# Reshaping a minibinder against a DCC1-like protein from Natrinema

We began with a helical minibinder of 92 residues, set against a DCC1-like thiol-disulfide oxidoreductase family protein from Natrinema.

Target sequence: MFQRIAAKLSSTQSTPPQLVYDDTCNFCTLAAAFAVRHSNIESTGFSELTPTQRARLPPCYEACAHLLTDDAVYFCGRAMEETLVQIYPVLDSLFTVARRLPYYPWTREAIYHYISKYRGLTG

Starting design: MSELEKILKKIEKIAKKDPDNLFKFYKAFEDLEKYAEKYSEEEQDKLIEEIADYFVENLSDEEKSAVMYNGVNQFNDELYRVFNKKLEEKRQ

Modelled complex:
């Protein structure tokens, strides 16, 4: 009896995905809040990064959003794809097919950087 | 100078002179991918390591981020994974 309880208590859970976003941006903050509410991800603003999280990020990490998972780090437009799949799993098939198209990754990143550029120009 | 080295120097030049130009990176990485597809999977693994080492050793932090976000992220999950791992190791 006690050994069964002890074994249950020693169970390890995987870390939820971590969405790293620009916490000085109101739109980004609202998007992160929506993602956390509708999925199992957690969010961390750039100003709240732990040393462990920071070690996994490229040098100029403030350039875009990131999704940190146990196995991989996704950035920019690809991070948005993976975050959307966490919210709406059916989209995984859509993105898998889309990535086979020759210009899709360029278009995805162009759109992301366009939106991000307007964020930076609102000052 | 080898074909690989020419492509890598083209990517380096974009990173130094025109780092925000997504389309130039896209075309240069398309060339790199076509070069790599001619090799076996085992040879591609070695090639990915060599490419990642080149970027780590020859680019500044801003240039590395430009290559990562504007180039690698568009094309090759394996190169991205290896490159990011090497950056993490260097930081320690």
């Amino acid at each position: 009896m006690f050994q069964r309880i002890a074994a249950k208590l020693s169970s390890t859970q995987s870390t939820p995905p971590q969405l790293v976003y620009d916490d000085t941006c109101n739109f980004c903050t609202l998007a992160a809040a929506f993602a956390v509410r509708h999925s199992n991800i957690e969010s961390t603003g750039f100003s709240e990064l732990t040393p462990t999280q920071r070690a996994r990020l490229p040098p100029c990490y403030e350039a875009c959003a990131h999704l940190l998972t146990d196995d991989a780090v996704y950035f920019c437009g690809r991070a948005m794809e993976e975050t959307l799949v966490q919210i709406y799993p059916v989209l995984d098939s859509l993105f898998t097919v889309a990535r086979r198209l020759p210009y899709y990754p360029w278009t995805r990143e162009a759109i992301y950087h366009y939106i991000s550029k307007y964020r930076g120009l609102t000052g | 100078m080898s074909e690989l080295e020419k492509i890598l120097k083209k990517i380096e030049k974009i990173a130094k002179k025109d780092p925000d130009n997504l389309f130039k990176f896209y075309k240069a990485f398309e060339d790199l991918e076509k070069y790599a597809e001619k090799y076996s999977e085992e040879e591609q693994d070695k090639l990915i390591e060599e490419i990642a080492d080149y970027f780590v050793e020859n680019l500044s932090d801003e240039e590395k981020s430009a290559v990562m976000y504007n180039g690698v992220n568009q094309f090759n999950d394996e190169l991205y994974r290896v490159f990011n791992k090497k950056l993490e190791e260097k930081r320690q």

The binder's second helix lay against target W106 and its neighbors. Its fourth helix met the target's P58, H66 and F75, the following loop reached toward P105, and its fifth helix ran past V73 and R56.

All structures and binding outcomes here were computed, and none was measured. Each step was compared with the working design, the best one up to that point.

## L22K and M68F

Our first pair of substitutions, L22K and M68F, lowered predicted affinity. Binder L22 had rested against target E109, A110 and H113, and M68 against P58 and F75. Lysine added charge and phenylalanine a rigid ring. Either might have disturbed the fit, but the variant could not be placed reliably, so we kept the starting design.

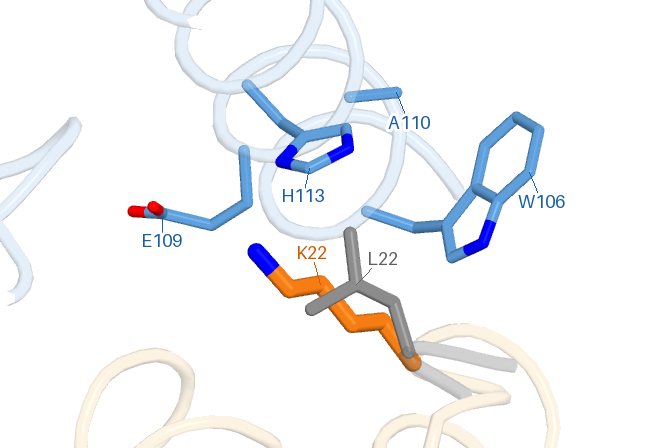
L22K is shown near target W106, E109, A110 and H113, with the old side chain gray, the new one orange and target residues blue. Only one of the repeated predictions is pictured each time, with dashes for its possible hydrogen bonds; the discussion ignores those that don't recur across predictions.

## Y69F and L87V

Y69F with L87V was predicted to destabilize the complex. Binder Y69, on the fourth helix, had nestled among target P58, A63, C64, F75 and C76 and hydrogen-bonded to H66, while L87 only grazed P59. The new pose was uncertain, but phenylalanine lacks tyrosine's hydroxyl, so losing that bond was a plausible cause.

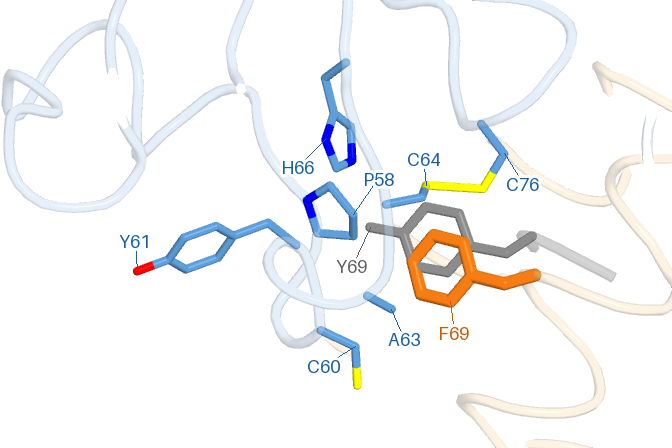
Y69F is shown with target P58, A63, C64, H66 and C76.

## Y26H and D61H

The variant carrying Y26H and D61H was expected to be a weaker binder. Binder Y26 had leaned on target Y103 and W106 and hydrogen-bonded to the P102 backbone, and D61 had touched P59. No dependable pose emerged, though histidine's smaller, more polar ring may have covered the aromatic patch less well.

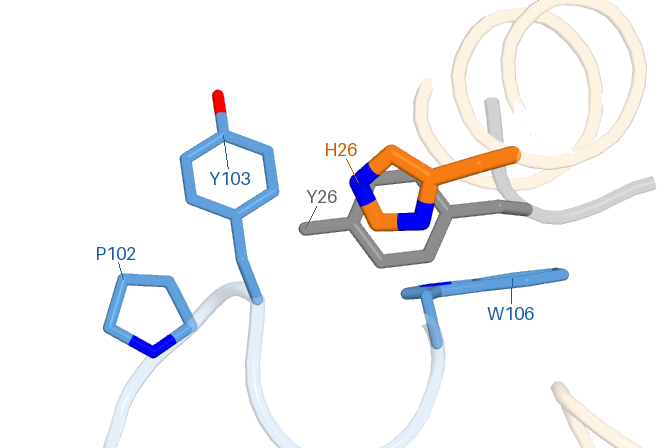
Y26H appears beside target P102, Y103 and W106.

## D77Y and E88D

Predicted affinity decreased with D77Y and E88D, both on the fifth helix. Binder D77 had formed a salt bridge with target R78, which neutral tyrosine could not reproduce. E88 had lain against target A55 and R56, where aspartate would have less reach. With the pose unresolved, either explanation remained possible.

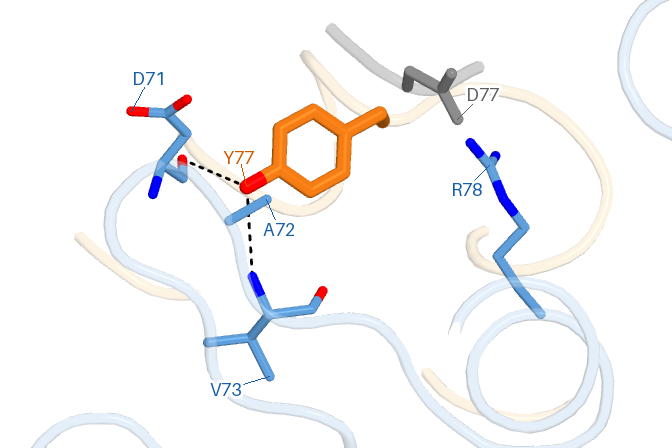
D77Y is drawn with target D71, A72, V73 and R78.

## L22Q and Y69W

Next came L22Q and Y69W, which gave a weaker predicted binder. Glutamine made the binder's contact with target A110 more polar. Tryptophan was perhaps too broad for Y69's niche, and lacked its hydroxyl for target H66. These were inferences from the old contacts, since the new ones could not be established.

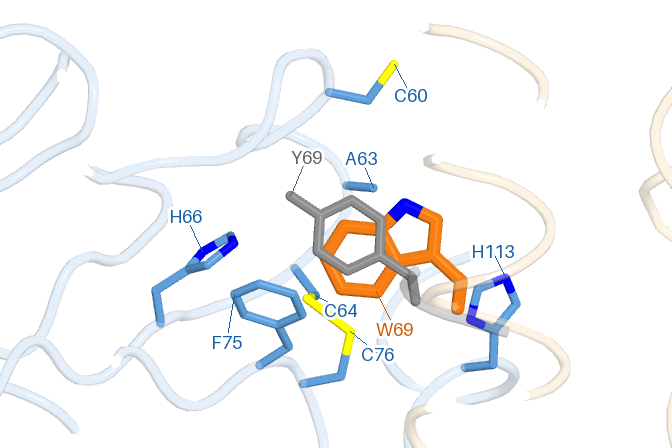
Y69W is shown among target A63, C64, H66, F75 and C76.

## Q74H and R91I

Together, Q74H and R91I were predicted to destabilize the complex. Binder Q74, in the loop, had touched target P105 and W106 and hydrogen-bonded to the W106 backbone. R91 had bonded to the backbone of target A55 and L57, despite the like charge of R54 nearby. Isoleucine removed that repulsion along with the hydrogen-bonding side chain, and histidine may have fitted differently from glutamine. No clear pose settled the matter.

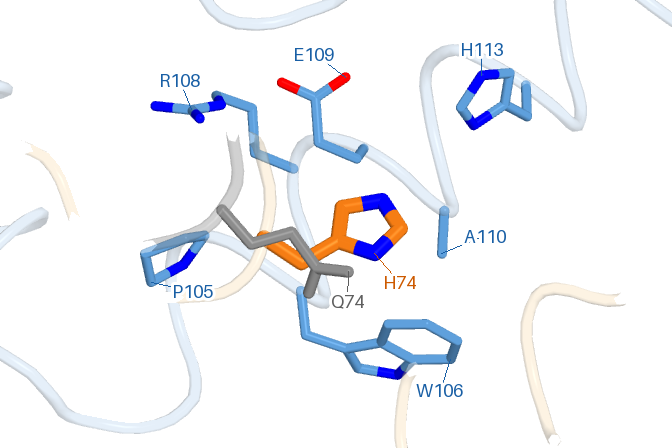
Q74H appears with target P105, W106, R108 and E109.

## Y69D and R91K

With Y69D and R91K, predicted affinity fell sharply. Lysine kept the binder's positive charge near target R54, but aspartate replaced the ring among P58, C64 and F75 with a short, charged group. Burying a charge is costly, which may explain the size of the drop, although the variant had no trustworthy pose.

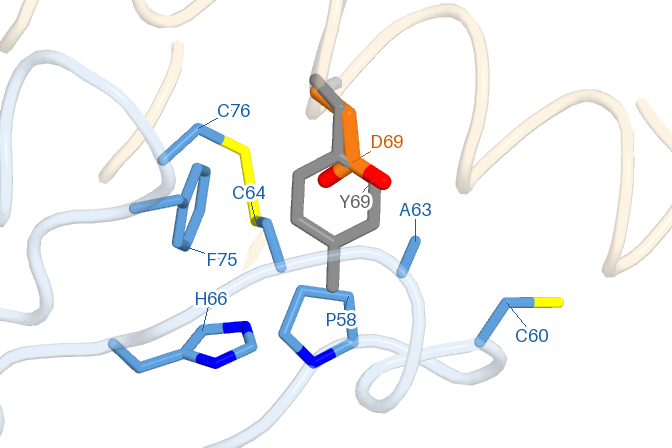
Y69D, overlaid on the earlier design's pose, is shown with target P58, C64, H66 and F75.

## F23Y and E62G

F23Y plus E62G was expected to bind more weakly. Binder F23 had pressed against target W106, whereas E62 merely brushed C60. The added hydroxyl might have lacked a partner, or glycine might have loosened the fourth helix. The binding mode was too uncertain to say.

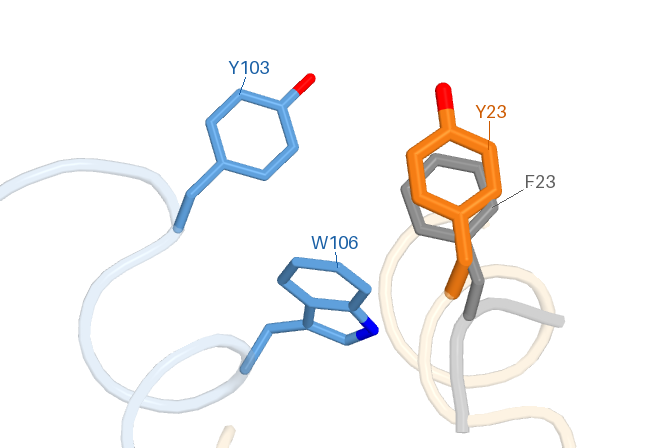
F23Y is drawn beside target Y103 and W106.

## S65W and Y69S

S65W and Y69S, a turn apart on the fourth helix, reduced predicted affinity. Bulky tryptophan replaced the small serine touching target C60, while the binder's ring near H66 shrank to a serine. Crowding in one place and a cavity in the other seemed plausible, but no firm pose showed either.

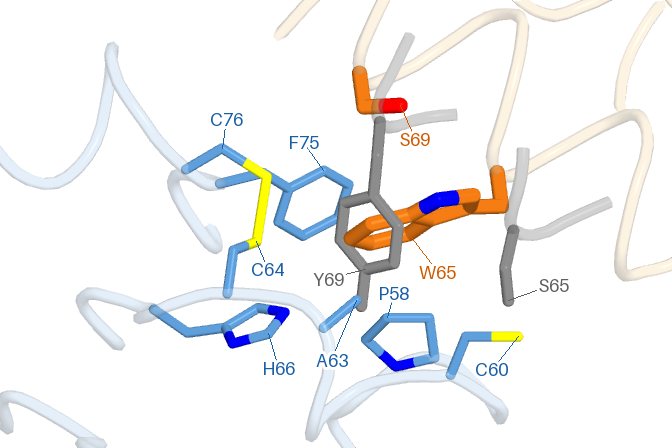
Y69S and S65W are shown with target P58, C60, H66 and F75.

## Y26E and M68L

The combination of Y26E and M68L was predicted to destabilize the complex. Glutamate put a charge where the binder's ring had met target Y103 and W106. Leucine stayed hydrophobic, but its branching may have suited target P58 and F75 less than flexible methionine did. The variant's placement remained unclear.

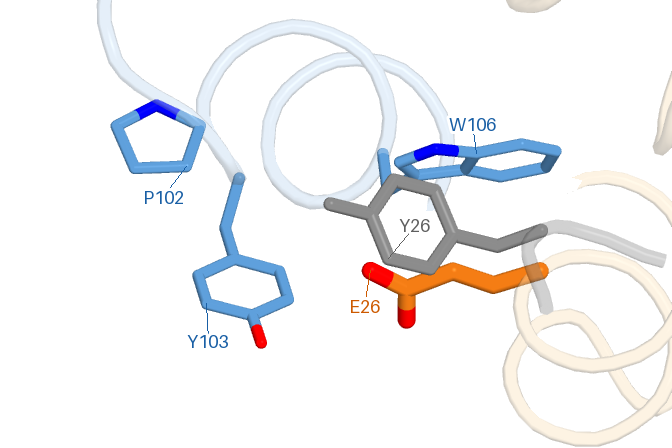
Y26E appears near target P102, Y103 and W106.

## N73W and R91D

N73W with R91D yielded a weaker expected binder. The binder's loop residue N73 had touched target F75 and hydrogen-bonded to its backbone, and also to R108 and E109. Tryptophan probably fitted that polar network poorly. Aspartate could in principle complement target R54, but no reliable pose or net benefit appeared, and the starting design stayed in place.

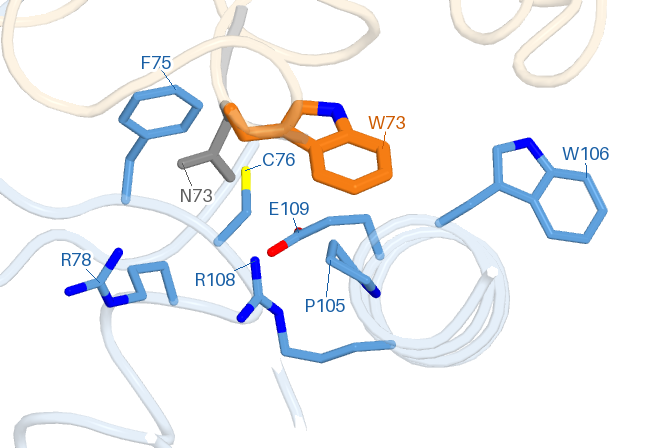
N73W is shown with target F75, R78, R108 and E109.

## V72S and Y80W

Predicted affinity increased with V72S and Y80W. Binder position 72 made no lasting target contact before or after. On the fifth helix, Y80 had touched target V73 and F75 and hydrogen-bonded to the backbone of V73 and Y74. W80 gave up those bonds but lay across V73, Y74 and F75. Binder N84 also gained contact with target F75, while R91 stopped resting against A55.

Broader coverage of this hydrophobic strand may have outweighed the lost bonds, although the serine could have helped indirectly. Both substitutions entered the working design.

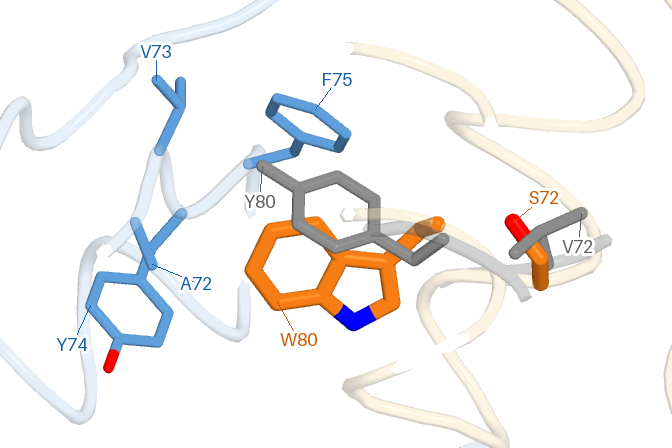
Y80W and V72S are drawn with target A72, V73, Y74 and F75.

## Q74N and E88K

On that background, Q74N and E88K were predicted to destabilize the complex severely. Binder Q74 had reached target P105, W106 and E109, and asparagine may have been too short to do so. Lysine reversed the charge of E88 beside target R56, inviting repulsion. The pose was unresolved, so neither effect could be confirmed.

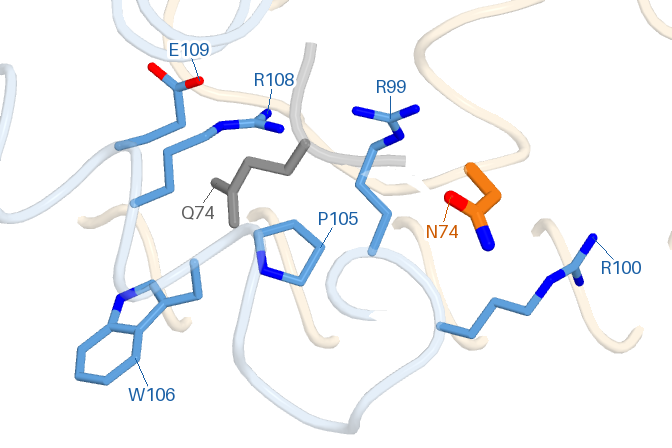
Q74N, overlaid on the earlier design's pose, appears with target R99, P105, W106 and E109.

## Y69R and N73D

A much weaker binder was expected from Y69R and N73D. Arginine brought charge into the largely nonpolar niche by target H66. Aspartate removed the side-chain hydrogen-bond donor of binder N73 and put a negative charge near target E109. Both looked unfavorable, but the variant could not be positioned with any certainty.

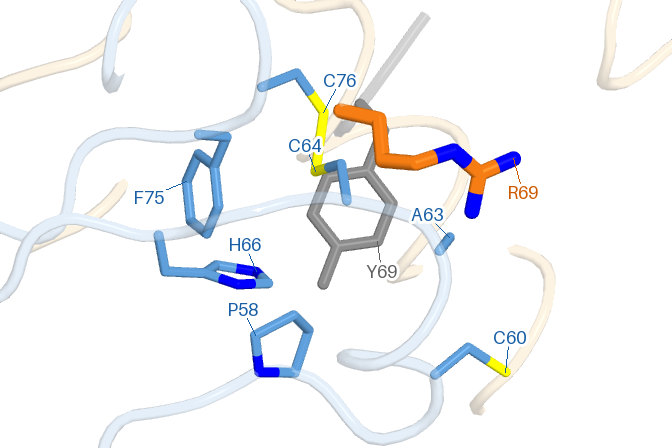
Y69R is shown among target P58, C64, H66, F75 and C76.

## A36L and Q74E

A36L and Q74E raised predicted affinity greatly. Binder position 36, on the second helix, had no persistent target contact in either form. Q74 had lain against target P105, W106 and E109, bonding to the W106 backbone. E74 instead formed salt bridges with target R78, R99 and R108 and touched R99 and P105. Glutamate kept glutamine's reach while adding a charge, and the arginines apparently outweighed the nearby acidic E81 and E109.

The whole binder shifted. Its N73 gained a hydrogen bond to the target's V73 backbone and contact with Y74 and R78. Meanwhile its L22 left target E109 and H113, and its Y26 lost a bond to the Y103 backbone. Charge pairing was the likeliest explanation for the gain, though no variant separated it from A36L. We carried both forward.

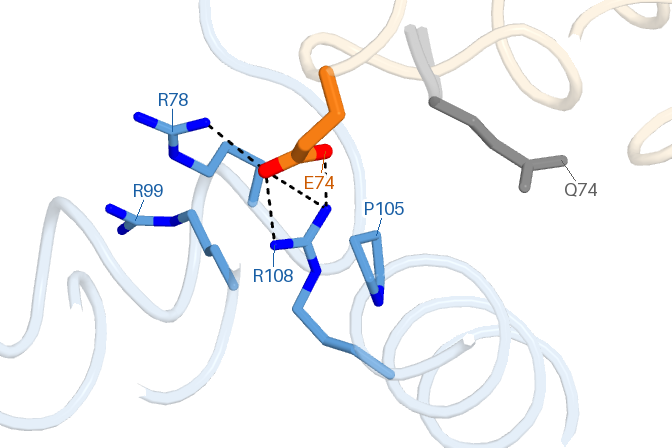
Q74E is shown with target R78, R99, P105 and R108, with the old binder overlaid on the new pose.

## Q44Y and E74L

Q44Y together with E74L caused a steep fall in predicted affinity. Binder Q44, on the third helix, had made no regular contact with the target. Leucine could not keep E74's salt bridges to target R78, R99 and R108. That supported a role for the charge, though no secure pose was found and the tyrosine might also have mattered.

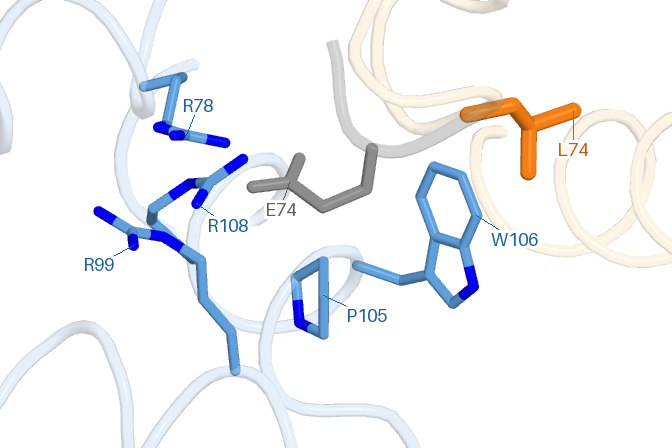
E74L, overlaid on the earlier design's pose, is drawn with target R78, R99, P105 and R108.

## F75S and E78L

The binder substitutions F75S and E78L were predicted to destabilize the complex markedly. Neither position held a consistent target contact, before or after. Yet the pose moved, and binder N73 lost its bonds to the backbone of target V73 and F75, along with its contact with Y74. Direct contacts at the substituted positions did not explain this; perhaps the binder's own F75 had braced the loop.

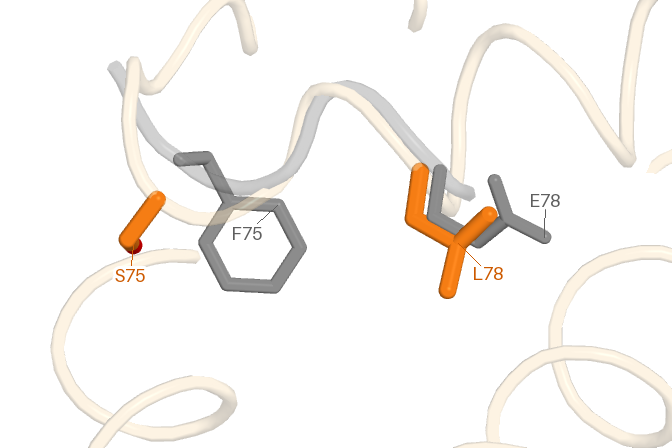
F75S and E78L are shown with the old binder overlaid on the new pose and no target residue close enough to draw.

## S65M and F75Q

With S65M and F75Q, the design was expected to be a far weaker binder, and its pose was uncertain. Binder S65 had only skimmed target P58, P59 and C60, where methionine might have been crowded. Binder F75 had no regular target contact, so its replacement again suggested, without proving, a supporting role within the binder. The working design remained unchanged.

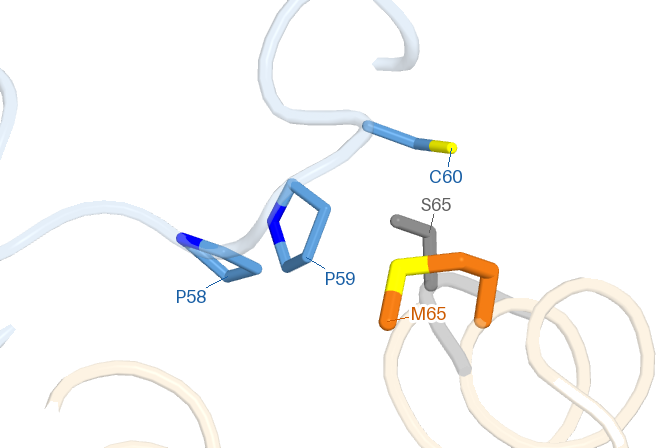
S65M appears beside target P58, P59 and C60.

## The final design

The best design carried A36L, V72S, Q74E and Y80W. It was expected to bind far more strongly than the start, and its interface was modelled with confidence.

Final sequence: MSELEKILKKIEKIAKKDPDNLFKFYKAFEDLEKYLEKYSEEEQDKLIEEIADYFVENLSDEEKSAVMYNGSNEFNDELWRVFNKKLEEKRQ

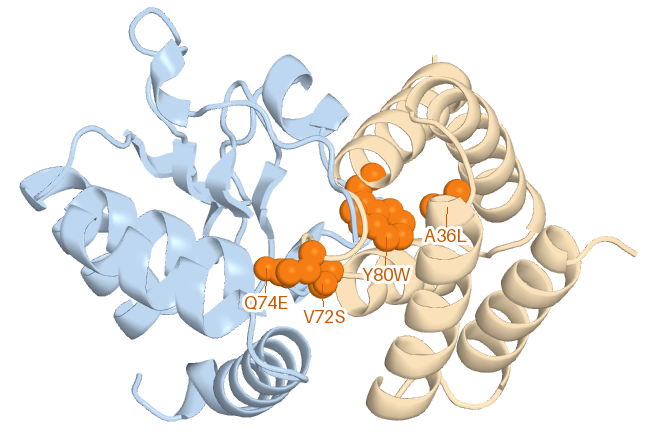
The whole final complex is shown with the target pale blue, the binder pale orange and side chains that differ from the start as orange spheres.

## What this target wants

Because the substitutions came in pairs, the lessons for single positions remained inferences. The predictions favored glutamate at binder position 74, facing target R78, R99 and R108, and tryptophan at 80, against target F75. They favored keeping tyrosine at 69, with its ring in the niche by target P58 and its hydroxyl available to H66, and asparagine at 73, bonding to the target's strand backbone. Around these, binder Y26 covered target Y103 and W106, M68 met P58 and F75, and L22 touched A110.

The predictions argued against replacing binder Y69, especially with a charged residue, and against losing the acid at 74. Large side chains at 65, a positive charge at 88 and polar replacements for the binder's F75 also appeared only in variants with lower predicted affinity.